# Changing a minibinder against a DUF3850 protein

The target was a bacterial DUF3850 domain-containing protein.

Target sequence: MGKIRELAEKVGKWLDSWLFFGIAEEEDAKTHYIKCEKEFYQDVEEGYKPFEVRKNDRDYRAGDDIVLREYDKDLGVLTGREQRVNIIYFLDKYPGIEPGYCILGIEPY

Starting minibinder: SELSLDQKVHFFLNQIEYVKAVLRRHERKIRDNGYSPKLISEYMEIKAKFKIELRRNLAELVELYDQ

Folding the sequences together gives this model.
Amino acid sequence: MGKIRELAEKVGKWLDSWLFFGIAEEEDAKTHYIKCEKEFYQDVEEGYKPFEVRKNDRDYRAGDDIVLREYDKDLGVLTGREQRVNIIYFLDKYPGIEPGYCILGIEPY
Amino acid sequence: SELSLDQKVHFFLNQIEYVKAVLRRHERKIRDNGYSPKLISEYMEIKAKFKIELRRNLAELVELYDQ
Repeated sequence: MGKIRELAEKVGKWLDSWLFFGIAEEEDAKTHYIKCEKEFYQDVEEGYKPFEVRKNDRDYRAGDDIVLREYDKDLGVLTGREQRVNIIYFLDKYPGIEPGYCILGIEPY
Repeated sequence: SELSLDQKVHFFLNQIEYVKAVLRRHERKIRDNGYSPKLISEYMEIKAKFKIELRRNLAELVELYDQ
């Protein structure tokens, strides 16, 4: 397909143009604000849950940040606690993942 | 189950975005720390490794497409 050859040419030129400094001049990473149920919020904060499983309605990408807002499902309210994590890995369109969903590998910001 | 070519291209595009983000964060760290020679050296090493890896992955995709 001509698209793979166009991709190869563009990426090759980009790699050849890598200067000492200033490679990443494109738009900044996005920050996504999402609710996180209390149990999972604590597990992420403590390092027990280094991932998120989400419907990809936010155009998540590796390199983006997430602000997790702690949510109390039983009371139906945000608690006011927040934590920031970085998406270090993005996986979607893979056997076993429901269409429209993604897995986000995360680490503390 | 083996990934299709389309899936492999998709994952490669995701890798490119991550590499850009990592390099941008390192550049910011260098600027924020007075252009430390140690940080610049680490950045250059990481760039070289990413460049090799991306070229390899790209070449593999091109080979698969040509089959």

Every structure and outcome here was computed, so the verdicts reflect predictions rather than measured affinities.

## Glu17Ile

Glu17, in the binder's first helix, only grazed target Arg61 and Ala62. Carrying Glu17Ile, the candidate was predicted to bind far more weakly than the starting design. It could not be placed reliably on the target. Those slight contacts hardly explain the drop, though a greasy side chain may be unwelcome near an arginine.

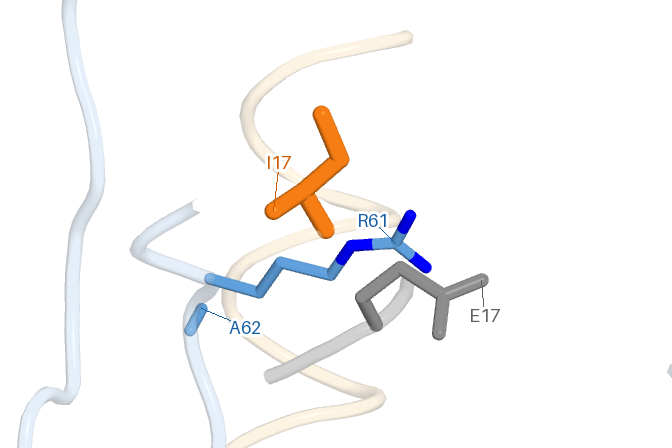
Glu17Ile beside target Arg61 and Ala62, with the old side chain gray, the new one orange and target residues blue. Each close-up shows one of several predicted models, with close polar atoms joined by dashes; the text follows the consensus of the predictions, so the two can differ.

## Glu17Pro/Arg24Pro

This candidate replaced Glu17 and first-helix Arg24, which rested against target Glu27. At a quick pass, the pair seemed to hurt predicted binding. No dependable complex emerged. Proline interrupts a helix's backbone hydrogen bonding, so either change could have been responsible.

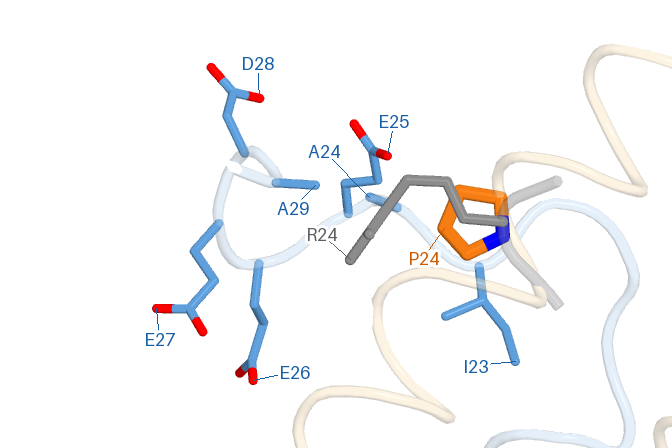
Arg24Pro beside the target stretch from Ile23 to Ala29.

## His10Glu

First-helix His10 hydrogen-bonded to target Asp92 and touched Lys93. The thing to know about His10Glu is that it greatly weakened the modelled interaction. The binder's placement became uncertain, plausibly because glutamate cannot normally donate a hydrogen bond to aspartate.

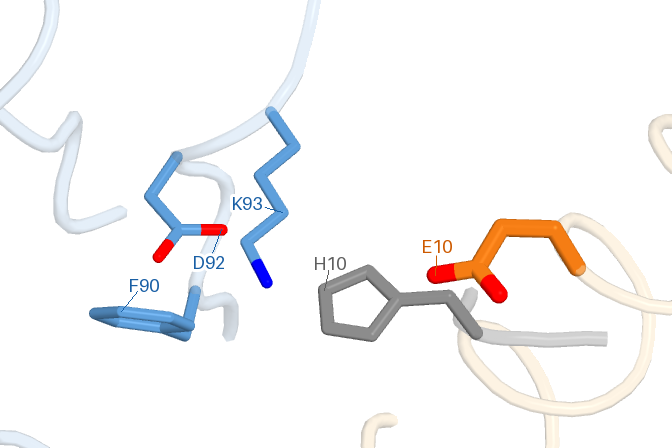
His10Glu with target Phe90, Asp92 and Lys93.

## Phe12Lys/Glu27Arg

In the binder's first helix, Phe12 lay against target Val11, while binder Glu27 skimmed the target's Gly22–Ala24 loop. With Phe12Lys/Glu27Arg, the candidate was expected to bind more weakly than the incumbent. It found no convincing position. Putting a charge against valine may have been costly, but neither change was tried alone.

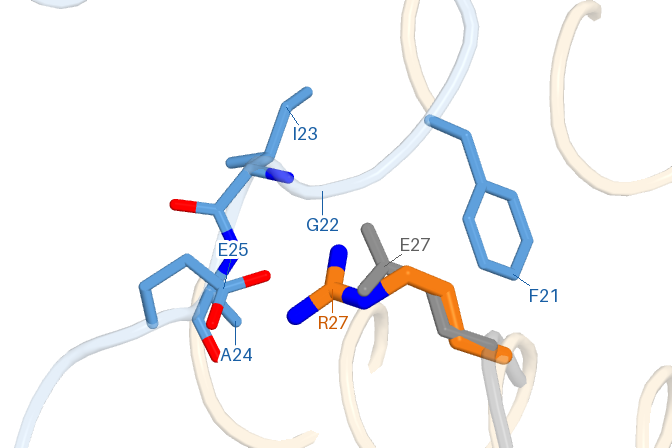
Glu27Arg, laid onto the earlier design's pose, beside target Phe21 through Glu25.

## His10Lys/Lys47Met

Here His10, the partner of target Asp92, changed along with second-helix Lys47, which touched target Trp18 and hydrogen-bonded to the Leu19 backbone. In brief, the pair seemed to hurt predicted binding badly. There was no trustworthy complex to inspect. Losing histidine is a reasonable suspect, although methionine may have contributed.

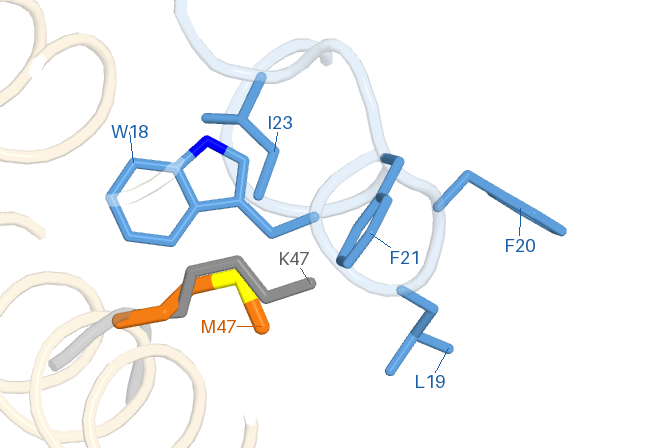
Lys47Met with target Trp18 through Phe21, and Ile23.

## Ile40Val

Ile40, in the second helix, had no consistent target contact. Ile40Val left the computed interaction essentially alone and was not kept. Valine made no lasting contact either, which may explain the indifference, although binder Tyr35 and Tyr43 now reached target Phe21.

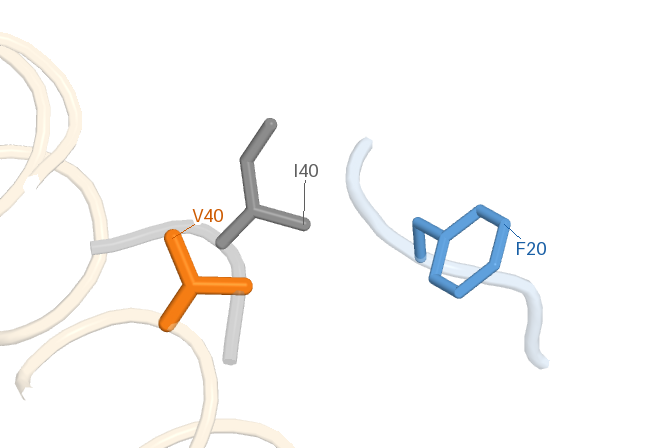
Ile40Val near target Phe20.

## Tyr65Glu

Near the end of the second helix, Tyr65 touched target Met1 and Ile4 and hydrogen-bonded to the Met1 backbone. Carrying Tyr65Glu, the candidate was predicted to bind more strongly, and it became the incumbent.

Glutamate nestled against target Gly2 and Ile4 and hydrogen-bonded to the backbone of Lys3, Ile4 and Arg5. It probably capped that target helix: a helix's first turn exposes backbone NH groups that suit a negative carboxylate. Binder Leu5 and Val9 also gained contact with target Ile4, and binder Phe12 with target Leu7.

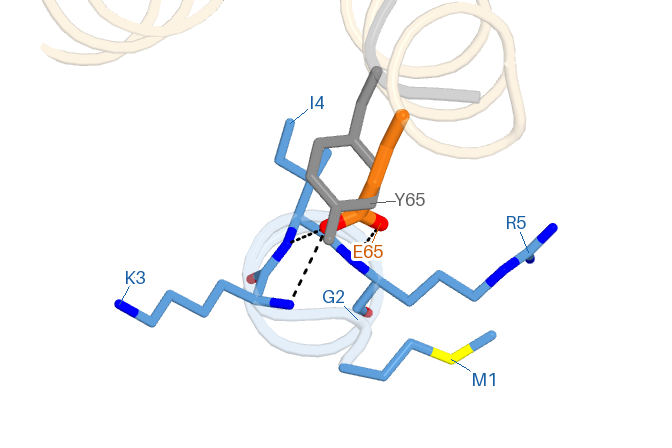
Tyr65Glu with target Met1 through Arg5.

## Arg25Ile/Glu27Trp

In the new incumbent, first-helix Arg25 touched target Ile88, formed a salt bridge with Glu107 and hydrogen-bonded to the Pro108 backbone. Binder Glu27 met target Phe21 and bonded to the backbone of Gly22 and Ile23. At a quick pass, Arg25Ile/Glu27Trp seemed to hurt modelled binding.

Isoleucine touched only target Asn86, and tryptophan only Phe21. The lost polar links are a likely cause, though the two changes cannot be separated.

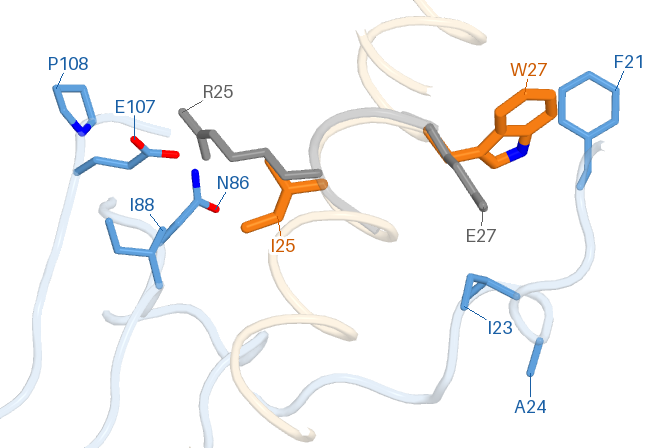
Arg25Ile/Glu27Trp with target residues including Phe21, Ile23, Asn86, Ile88 and Glu107.

## Glu27Asp/Phe50Pro

Binder Glu27, which held the target's Phe21–Ile23 loop, changed together with second-helix Phe50, which brushed target Trp18. The main point about this pair is that it weakened the predicted interaction. The shorter aspartate bonded to the target's Ala24 backbone instead, while proline still brushed Trp18. The shifted grip, a strained helix or both could account for the result.

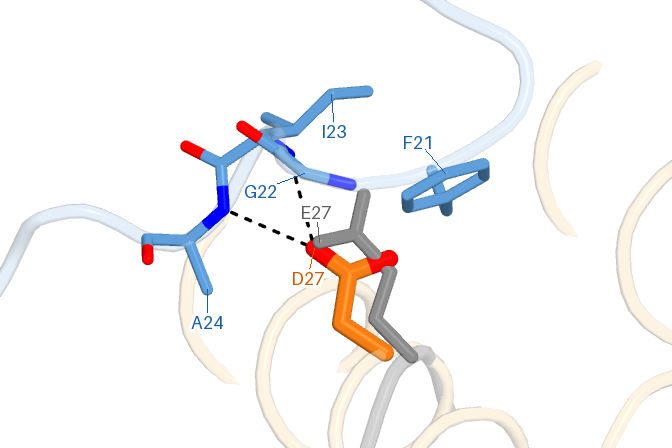
Glu27Asp beside target Phe21 through Ala24, with the old binder laid onto the new pose.

## His10Ser

Binder His10 still bonded to target Asp92 and touched Lys93. With His10Ser, the candidate was expected to bind far more weakly than the incumbent. Its placement was unresolved. Serine can donate a hydrogen bond but is short, so all the replacements together suggest that histidine's particular reach and geometry mattered.

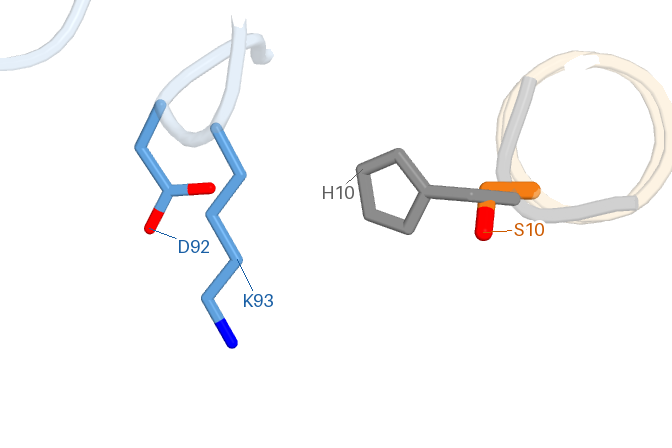
His10Ser with target Asp92 and Lys93.

## Glu45Lys

Second-helix Glu45 had no regular partner on the target. In short, Glu45Lys seemed neutral for predicted binding, and the incumbent stayed. Lysine found no partner either, presumably lying too far away for its charge to matter, though binder Val22 lost contact with target Ile88.

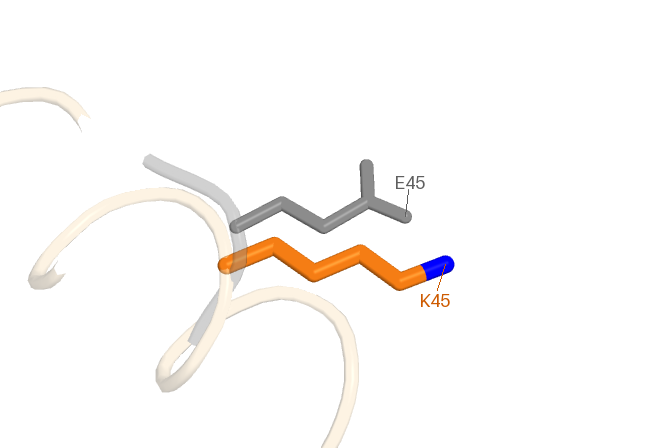
Glu45Lys, with no target residue close enough to draw.

## Ile16Asn

First-helix Ile16 sat against target Val11 and Trp14. The thing to know about Ile16Asn is that it weakened the computed interaction. Asparagine kept only the Trp14 contact, and binder Phe12 parted from target Leu7. A polar amide probably made a poor match for this oily face of the target helix.

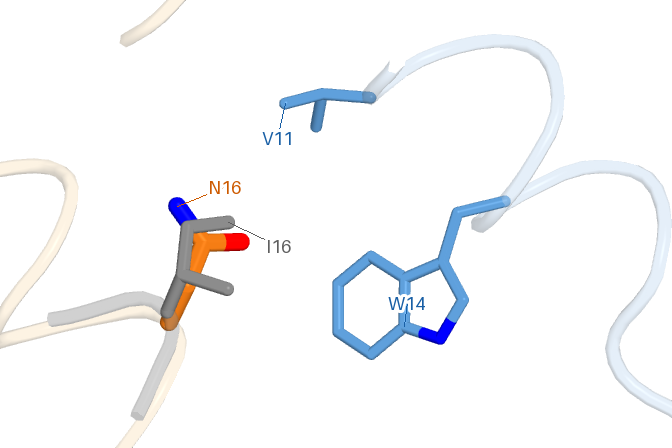
Ile16Asn with target Val11 and Trp14.

## Lys51Val

Second-helix Lys51 lay along target Leu15 and Trp18 and hydrogen-bonded to the Leu15 backbone. Carrying Lys51Val, the candidate was predicted to bind more weakly than the incumbent. Valine touched target Leu15 and Leu19 but gave up Trp18 and the hydrogen bond. Lysine apparently did two jobs, packing with its long stem and bonding with its tip.

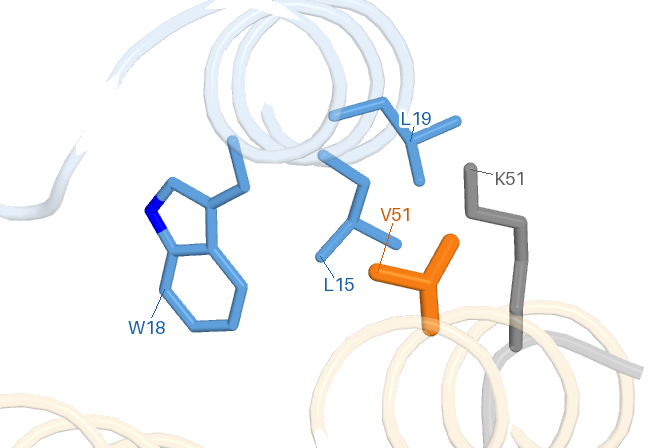
Lys51Val with target Leu15, Trp18 and Leu19.

## Lys47Trp

Binder Lys47 contacted target Trp18 and Ile23 and bonded to the backbone of Leu19 and Phe20. At a quick pass, Lys47Trp seemed neutral for modelled binding, and it was not carried forward. Tryptophan settled against target Trp14 and Leu15 instead, while binder Arg55 gained a bond to the Leu15 backbone. These contacts may have offset those lost.

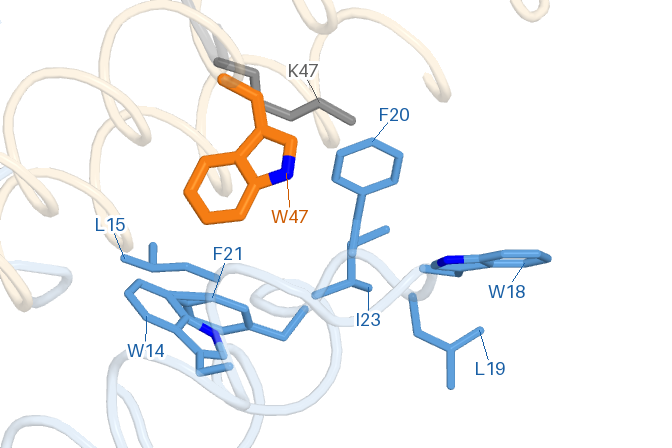
Lys47Trp with target residues including Trp14, Leu15, Trp18, Leu19 and Phe20.

## Asn14Ala/Met44Lys

First-helix Asn14 grazed target Phe90 and Asp92, and second-helix Met44 leaned on target Phe20. The point about Asn14Ala/Met44Lys is that it strengthened the predicted interaction, so both changes joined Tyr65Glu in the incumbent.

Alanine skimmed target Tyr89 and Phe90, and lysine retained the Phe20 contact. Binder Arg28 and Arg31 now reached target Tyr109 and Phe21, respectively, while binder Tyr43 left Phe21. The binder may have settled differently, but the contacts do not show which change helped.

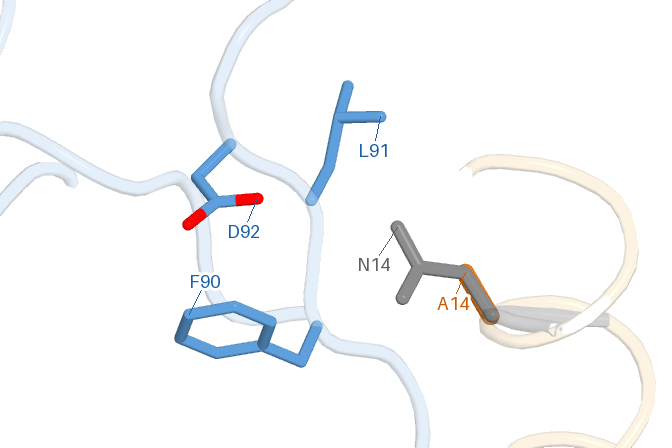
Asn14Ala with target Phe90, Leu91 and Asp92.

## Tyr18Ser

First-helix Tyr18 rested on target strand residues Ile88 and Tyr89. With Tyr18Ser, the candidate was expected to bind more strongly than the incumbent, and it took over.

Serine kept the Tyr89 contact and hydrogen-bonded to the Ile88 backbone. Binder Arg25 also reached target Asn86, and binder Lys29 bonded to the backbone of target Tyr109, though His10 lost touch with target Lys93. A small polar side chain may have let the helix fit the strand more closely.

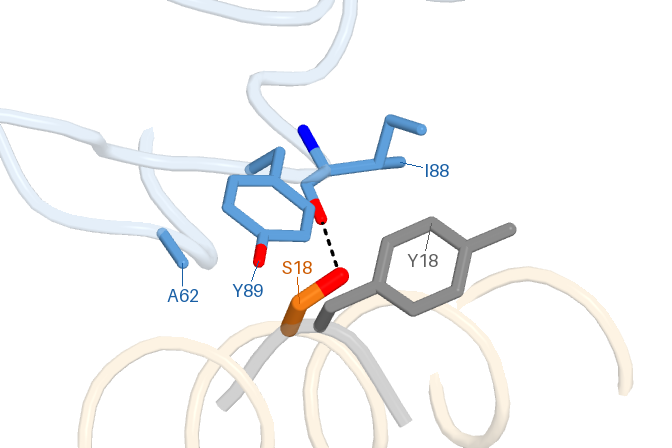
Tyr18Ser with target Ala62, Ile88 and Tyr89.

## What this target wants from a binder

The best design carried Asn14Ala/Tyr18Ser/Met44Lys/Tyr65Glu. Its interface was confidently modelled, and it was predicted to bind far better than the start.

Final sequence: SELSLDQKVHFFLAQIESVKAVLRRHERKIRDNGYSPKLISEYKEIKAKFKIELRRNLAELVELEDQ

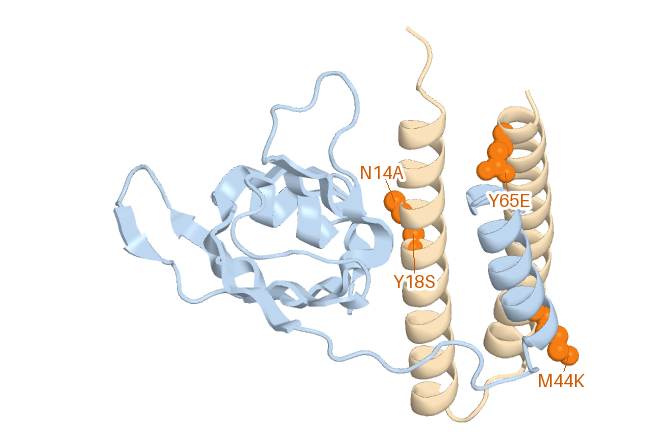
The whole final complex, with the target pale blue, the binder pale orange and side chains that differ from the start as orange spheres.

The predictions favored well-placed hydrogen bonds: binder His10 for target Asp92, a small serine at binder position 18 for the Ile88 backbone, and glutamate at 65 for the start of the target helix. They also favored hydrophobic Ile16 against target Val11 and Trp14, and long, bond-donating Lys51 beside target Leu15 and Trp18.

Evidence from paired changes was less direct. It supported keeping binder Phe12, Arg25 and Glu27, and adopting Ala14 together with Lys44. Binder positions 40, 45 and 47 tolerated valine, lysine and tryptophan, respectively, without a clear gain.

Above all, the predictions argued against replacing binder His10 or putting isoleucine in place of Glu17. They also disfavored candidates with prolines in the helices, polar replacements facing target Val11, or hydrophobic replacements for Lys51 or the Arg25 and Glu27 pair.